User: The target is a nucleotidyltransferase domain-containing protein from the Asgard group of archaea, possibly just one domain of it.

Target sequence: MIDLKAIEKIAHDFALKLVYLFGSKAKDINTPVSDIDIAVFIDNYEHQDLRQVFLDLIFEFSQLFKSDKIDLLILNEAPITIQFKVISEGKPLFQVNPEYRADYEEKVVKLYLDFKKIEDDYYETMHKRILGAASK

Starting minibinder: SLEELIEEFEEYAKENGDYVEIEVEDYSLVIRIKFNGEEKEFRISSLSEDIIEELVEAFRERFEELR

Structure prediction before any mutation:
């Protein structure tokens, strides 16, 4: 059972805006050796003492989940494809407010769709170049 | 270099069956610790190289304080 009050305290102490559980634990697949995949979005990321925040934060999650295998993903700098995976497959454990999370997730979806459009256009152009070269 | 810093620290930390291993994989920092028969593996993902270097040094300092 996930202690949401304890997560709220961690989020306050470490200035987190969002916390997601993702990976196998988000799907309620419980194995004794499963990694705990946690994604966080940090308030004022560039102004934090990142050395203390990252090391102390992962220790706090290790104690909370009673797990010696914690994967911490920093959403602030993550590729858009990874952010999309987290919001699509993950379980939100904390949000500063519902509007913040909704706005964040909407932005991620929009950026992801723009990325997919660019990627699709690139592959279509590449196919045209290959076909054009072969017909010469 | 970051690789040299990591190698130096890992050799310093190594003891009879205990160890600290630090690995950098695709903008991720992985820290593996074996101490008193307990194994821990921490991974922090989506980090810049500058932040990874800072974290390795900070972990080295904290580990030395605990010994």
């Amino acid at each position: 059972m996930i202690d949401l009050k304890a997560i709220e305290k961690i989020a306050h102490d470490f200035a987190l805006k969002l916390v997601y559980l993702f990976g196998s634990k988000a799907k309620d697949i419980n194995t004794p050796v499963s990694d705990i995949d946690i994604a966080v979005f940090i308030d004022n990321y560039e102004h934090q003492d990142l050395r203390q925040v990252f090391l102390d934060l992962i220790f706090e999650f290790s104690q909370l989940f009673k797990s010696d295998k914690i994967d911490l993903l920093i959403l602030n700098e993550a590729p858009i494809t990874i952010q999309f995976k987290v919001i699509s497959e993950g379980k939100p454990l904390f949000q500063v407010n519902p509007e913040y999370r909704a706005d964040y997730e909407e932005k991620v979806v929009k950026l992801y769709l723009d990325f997919k459009k660019i990627e699709d256009d690139y592959y279509e152009t590449m196919h045209k170049r290959i076909l054009g070269a072969a017909s010469k | 270099s970051l690789e040299e810093l990591i190698e130096e620290f890992e050799e310093y930390a190594k003891e009879n069956g205990d160890y600290v291993e630090i690995e950098v994989e695709d903008y991720s920092l992985v820290i593996r610790i074996k101490f008193n028969g307990e194994e821990k593996e921490f991974r922090i993902s989506s980090l810049s190289e500058d932040i990874i270097e800072e974290l390795v040094e900070a972990f080295r300092e904290r580990f030395e304080e605990l010994r």

Where do they meet?

Advisor: The binder's third strand pairs through backbone hydrogen bonds with the target's stretch from D68 to I74, which includes the acidic D68 and D71. The binder's second helix lies against a target helix carrying R51, F54, L55, D56 and I58. All structures and outcomes here are computed, with each edit's effect judged from how a model rates the predicted interface.

User: What about F42Y+I51L in the binder? F42 rests against target I58, S62 and I70, and I51 against target L50 and F54.

Advisor: The pair is predicted to impair binding, and the model cannot place the binder reliably. Tyrosine's hydroxyl may suit that mostly nonpolar patch poorly, but the two edits are not separated.

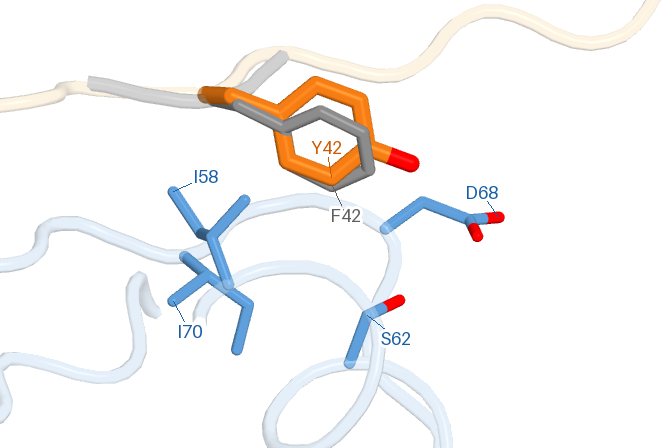
F42Y, laid onto the earlier pose near target I58, S62 and I70, with the old side chain gray, the new one orange and target residues blue. These views use one predicted model apiece and draw its polar contacts as dashes; the text goes by what most predictions agree on, which may be fewer bonds.

User: And R43A+R62K? R43 forms a salt bridge with target D71, and R62 with target D56.

Advisor: This design is less likely to bind, by the model, and its position is uncertain. Alanine cannot make a salt bridge, and lysine, though still positive, has less reach and hydrogen-bonding capacity than arginine. Either could matter.

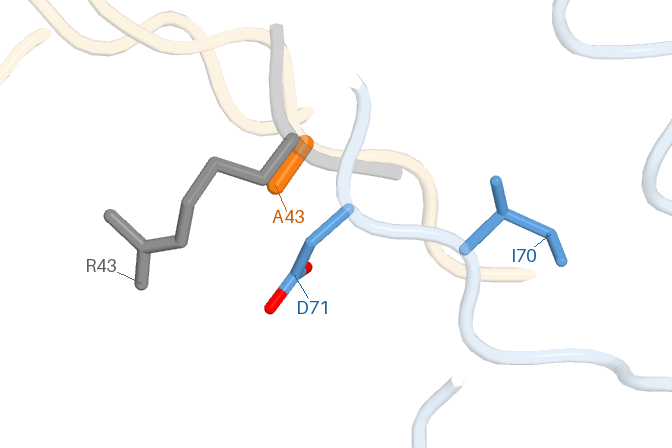
R43A beside target I70 and D71.

User: How does K40Q+F42L+R43K fare? K40 pairs with target D68, F42 touches target I58, S62 and I70, and R43 pairs with target D71.

Advisor: Predicted binding suffers badly, and no dependable arrangement emerges. The pairing strand loses a charge, an aromatic ring and an arginine at once, which probably undermines its fit.

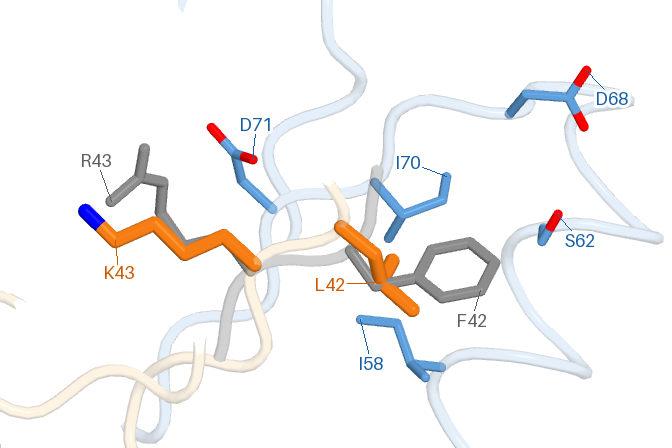
R43K and F42L, laid onto the earlier pose near target I58, I70 and D71.

User: What of E38R+K40R? E38 has no lasting target contact, while K40 has its salt bridge to target D68.

Advisor: These edits are predicted to improve binding, making this the best design so far. Both arginines form salt bridges with target D68, and R40 also hydrogen-bonds to target S62. More positive charge plausibly suits this acidic spot. Elsewhere, binder R62 gains a hydrogen bond to target Q52 and binder L66 meets target F59, though binder E41 now sits near the like-charged target D35.

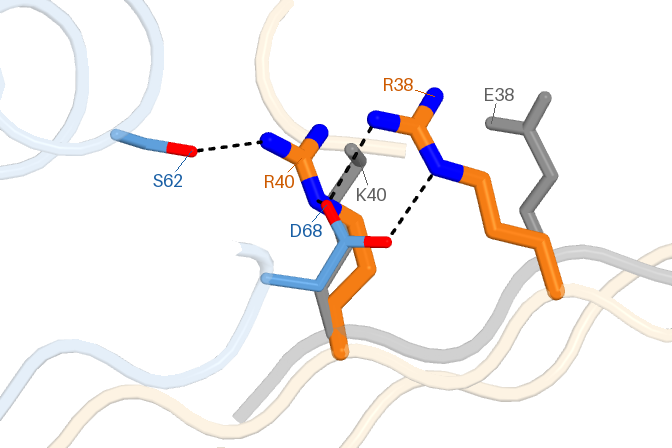
K40R and E38R with target S62 and D68.

User: On that background, what does I44F+S45E do? I44 touches target F54 and I58. S45 lies against target L73 and makes backbone bonds to target L72 and I74.

Advisor: It is far less likely to bind, by the model, which finds no trustworthy placement. Phenylalanine may crowd the hydrophobic contact, and glutamate may be repelled by target D71.

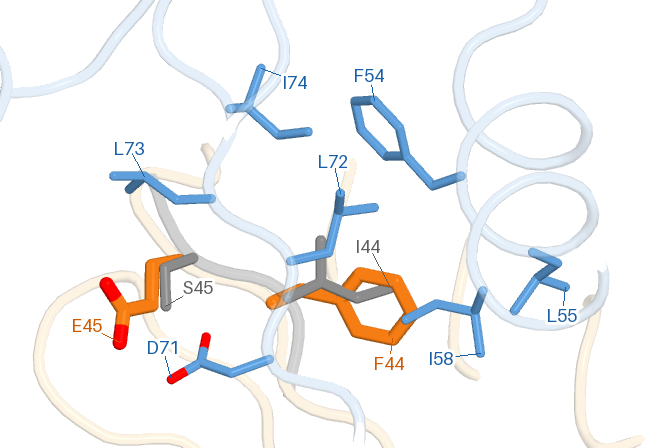
I44F and S45E, laid onto the earlier pose near target F54, I58, D71 and L73.

User: Consider S46L+R62H. S46 sits in a loop against target A78, and R62 engages target Q52 and D56.

Advisor: The prediction is a large loss of binding, with the binder's position unresolved. Leucine could be too bulky for the loop site, while the shorter, mostly neutral histidine is a poor substitute in a salt bridge.

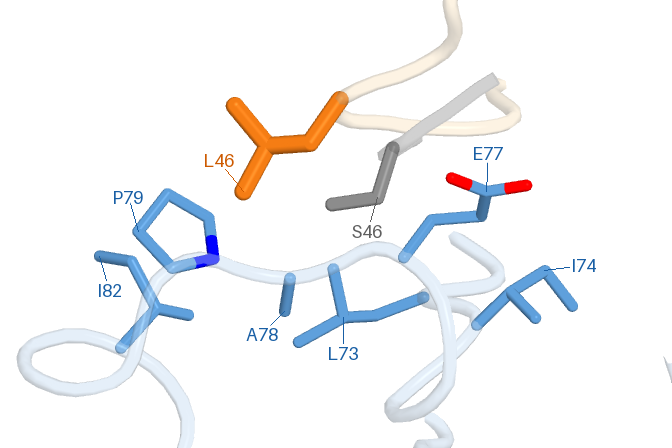
S46L near target I74, E77, A78 and P79.

User: And F59Y+R62M? Binder F59 contacts target L55, and R62 has those polar links to target Q52 and D56.

Advisor: This is predicted to impair binding severely, and the model settles on no clear complex. Methionine has length but no charge to offer target D56, and tyrosine adds polarity beside a leucine. Their separate effects are unknown.

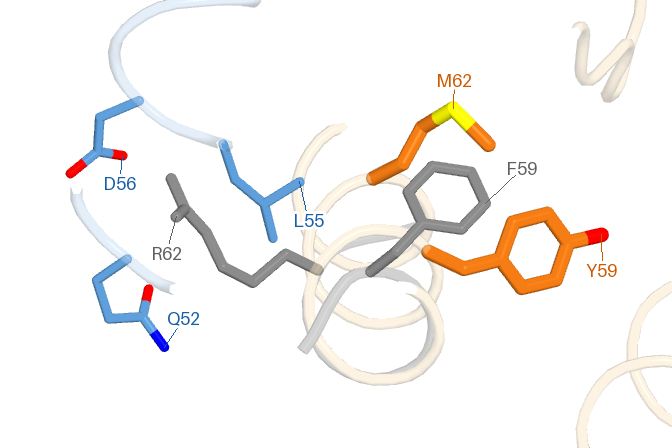
R62M and F59Y, laid onto the earlier pose near target Q52, L55 and D56.

User: How about E39Q+I51A+A58N? E39 only grazes target D68, I51 touches target F54, and A58 lies against target R51.

Advisor: By the model, binding becomes much less likely, and the docking is unreliable. Alanine at 51 probably leaves target F54 less covered, and asparagine at 58 may fit poorly where the helices meet.

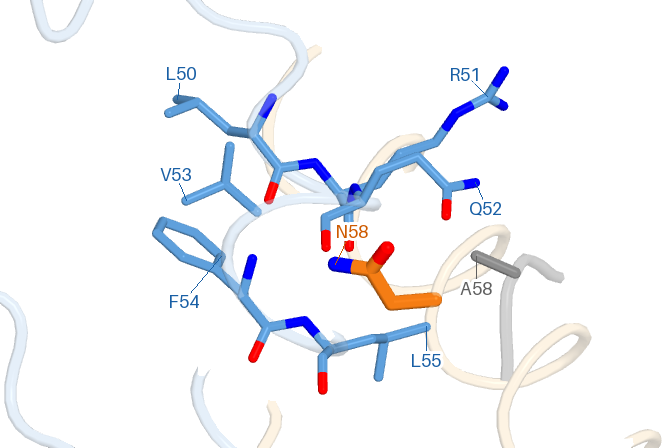
A58N, laid onto the earlier pose near target R51, F54 and L55.

User: What happens with K34E+S45R+I51L? K34 makes no consistent target contact, S45 touches target L73 and pairs with the target backbone, and I51 meets target F54.

Advisor: Predicted binding improves, and this becomes the best design so far. R45 keeps the backbone bonds and the L73 contact, while reaching target F22 and forming a salt bridge with target D71. L51 touches target L50 as well as F54, and E34 stays out of contact. The new salt bridge is an attractive explanation, though it is not isolated. I51L also appeared in an unfavorable design, so its effect may depend on the accompanying edits.

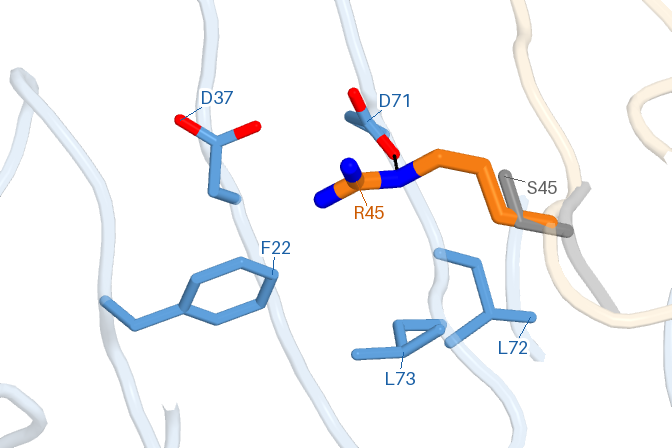
S45R with target F22, D71 and L73.

User: From there, what about E41D+F42L+R45I? E41 bonds through its backbone to target D68 and I70, near target D35. F42 touches target I58, and R45 contacts target F22, D71 and L73.

Advisor: The design is predicted to bind far more weakly and has no convincing placement. Aspartate favors strands less than glutamate does, leucine offers less surface than phenylalanine, and isoleucine cannot pair with target D71. All could contribute.

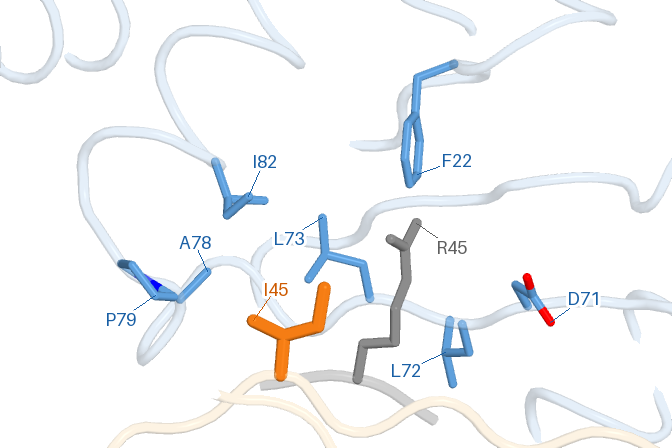
R45I near target F22, D71 and L73.

User: And E39G+R45I? E39 just brushes target D68, and R45 has the same contacts with target F22, D71 and L73.

Advisor: This is less likely to bind, by the model. I45 retains the backbone bonds and target L73 but loses F22 and D71, while G39 remains marginal. Some like-charge pairings disappear too, apparently without compensating. The lost arginine contacts are a likely cause, although glycine may also loosen the strand.

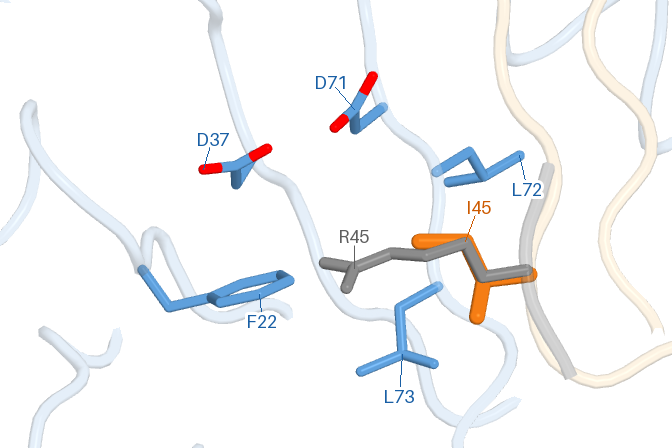
R45I with target F22, D37, D71 and L73.

User: What does Y27N+E54D do? Y27 is in a loop with no regular target contact, and E54 lies against target R51.

Advisor: It is predicted to improve binding and is carried forward as the best design so far. D54 still touches target R51, and N27 stays out of contact, so the contacts do not explain the gain.

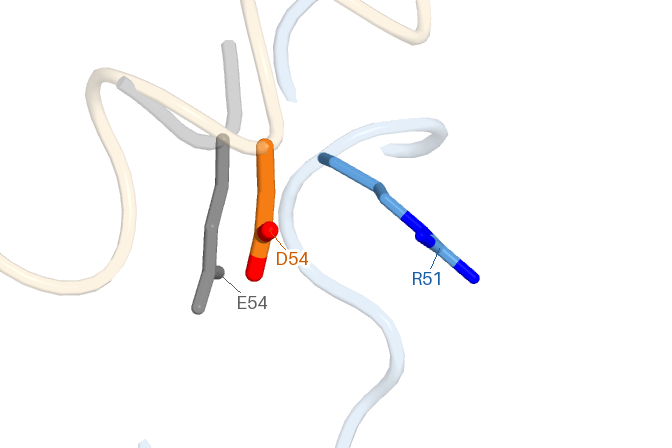
E54D beside target R51.

User: How do aromatics fare in R45F+L51W? R45 touches target F22, D71 and L73, and L51 touches target L50 and F54.

Advisor: They are predicted to impair binding. W51 extends its contacts to target D49 and R51. F45 still touches target D71 and L73, but loses F22 and the salt bridge. Binder R43 also loses its salt bridge to D71, and binder I44 its contact with target F54. The added bulk apparently cannot replace those interactions.

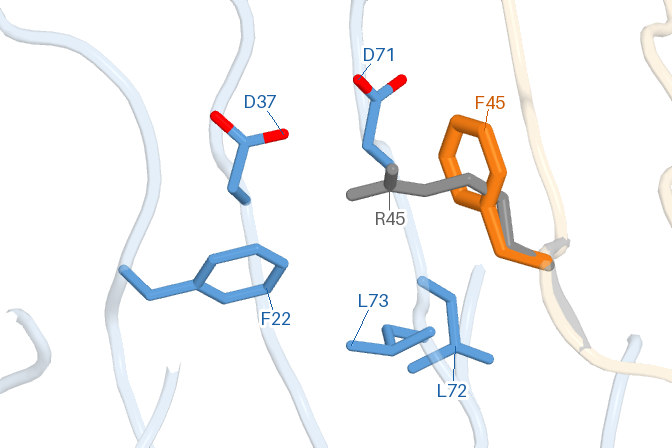
R45F with target F22, D71 and L73.

User: And I44V+R62Y+L66Q? I44 contacts target F54, I58 and I74, R62 engages target Q52 and D56, and L66 covers target L55 and F59.

Advisor: The model makes this design less likely to bind. V44 no longer reaches target F54, Y62 trades the polar links for contact with target L55 and F59, and Q66 drops out of the interface. Binder F42 and S46 gain contacts, but probably too little to offset these losses.

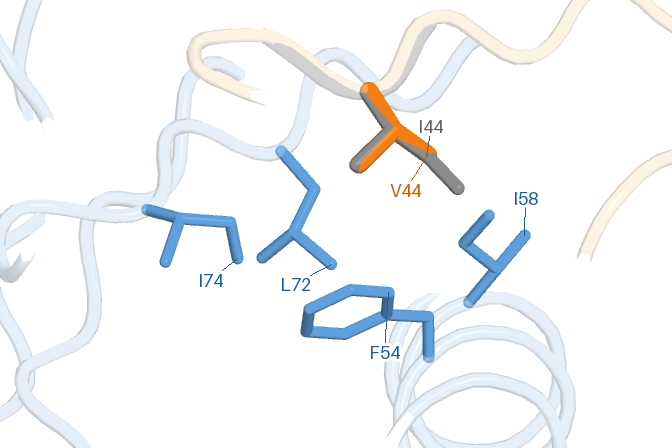
I44V with target F54, I58 and I74.

User: What about I31V+S46G? I31 has no stable target contact, and S46 rests on target A78.

Advisor: Predicted binding is about unchanged, so the best design so far stays. V31 remains out of contact, and G46 only skims target A78 and nearby residues, with small shifts elsewhere. The serine side chain seems dispensable.

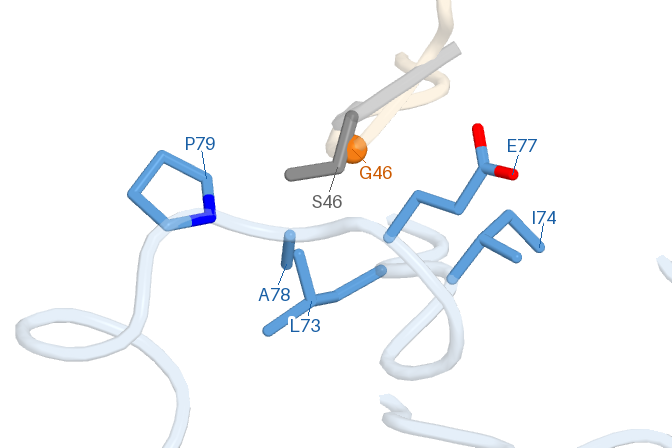
S46G near target I74, E77 and A78.

User: And K14A+S46A? K14, in the first helix, does not contact the target steadily, while S46 touches target A78.

Advisor: This is about as likely to bind, by the model, and is not carried forward. A46 keeps the contact with target A78, and A14 makes none. Position 46 appears to accept small residues, with or without a hydroxyl.

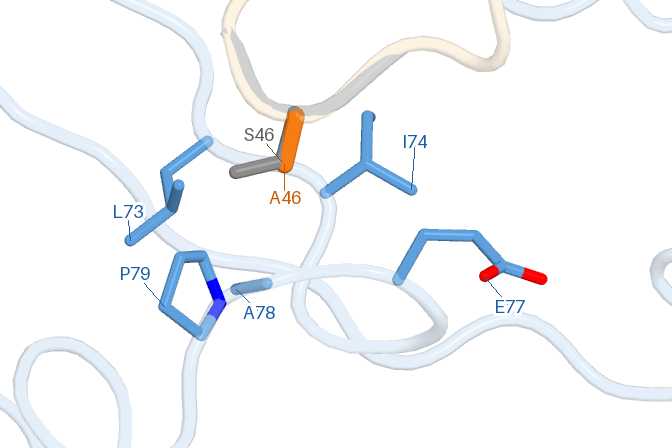
S46A near target I74, E77 and A78.

User: How does R45V+A58T+E65L compare? R45 contacts target F22, D71 and L73, A58 meets target R51, and E65 grazes target F59.

Advisor: It is predicted to impair binding greatly. V45 keeps the backbone bonds and target L73 but gives up F22 and D71. T58 adds contact with target L55, L65 has no steady partner, and binder L51 loses target L50. Removing R45 probably costs again, and branched threonine may disturb the helix.

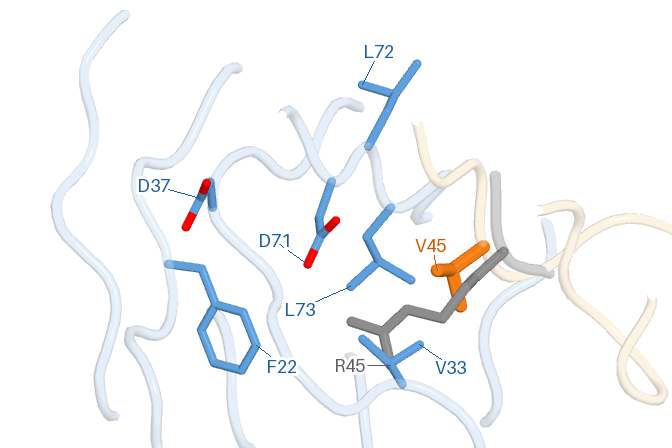
R45V with target F22, D71 and L73.

User: What of D54N+A58W? Both original residues lie against target R51.

Advisor: The design is far less likely to bind, by the model, with no well-defined complex. Asparagine removes a negative charge beside an arginine, and tryptophan may be too large to fit between the helices.

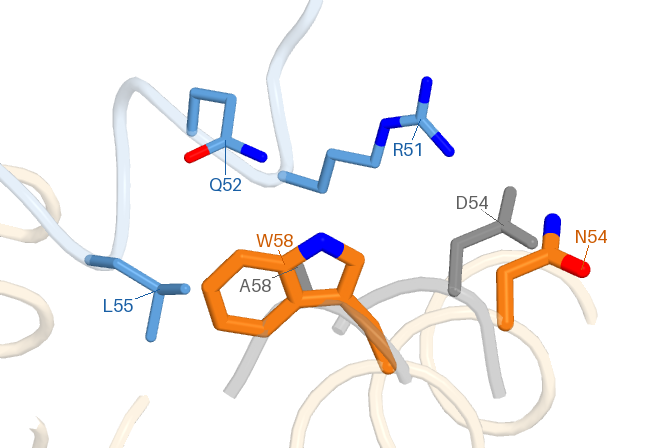
A58W and D54N, laid onto the earlier pose near target R51, Q52 and L55.

User: Which design is best overall?

Advisor: The one carrying Y27N+K34E+E38R+K40R+S45R+I51L+E54D. It is far more likely to bind than the start, by the model, and its interface is confidently predicted.

Final sequence: SLEELIEEFEEYAKENGDYVEIEVEDNSLVIRIEFNGREREFRIRSLSEDLIEDLVEAFRERFEELR

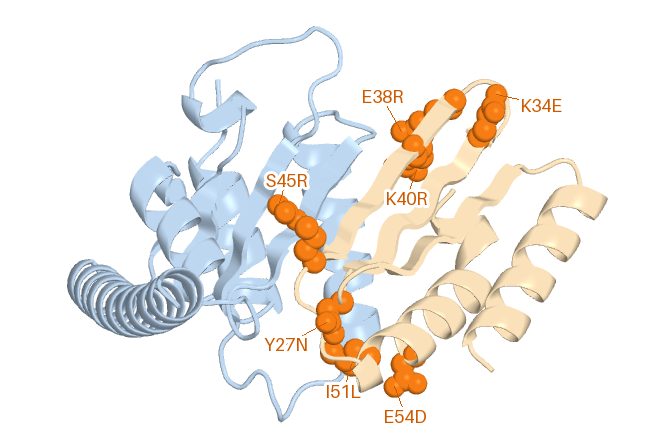
The final complex, with the target pale blue, the binder pale orange and side chains that differ from the start as orange spheres.

User: What does this target want from a binder?

Advisor: The predictions favor a strand, binder positions 41 to 45, that pairs with the target backbone and presents positive charge: arginines at 38 and 40 for target D68, and at 43 and 45 for target D71. Binder F42, I44, L47, L51 and L55 cover the hydrophobic patch around target F54 and I58, and binder L66 covers target L55 and F59.

They also favor binder R62 for target Q52 and D56, an acidic residue at 54 and alanine at 58 beside target R51, and a small residue at 46.

Designs fare worse in the model when they replace those arginines, resize binder F42 or I44, put alanine or tryptophan at 51, or add bulk at 46 or 58. Since edits always came in groups, these preferences are inferred from patterns across designs.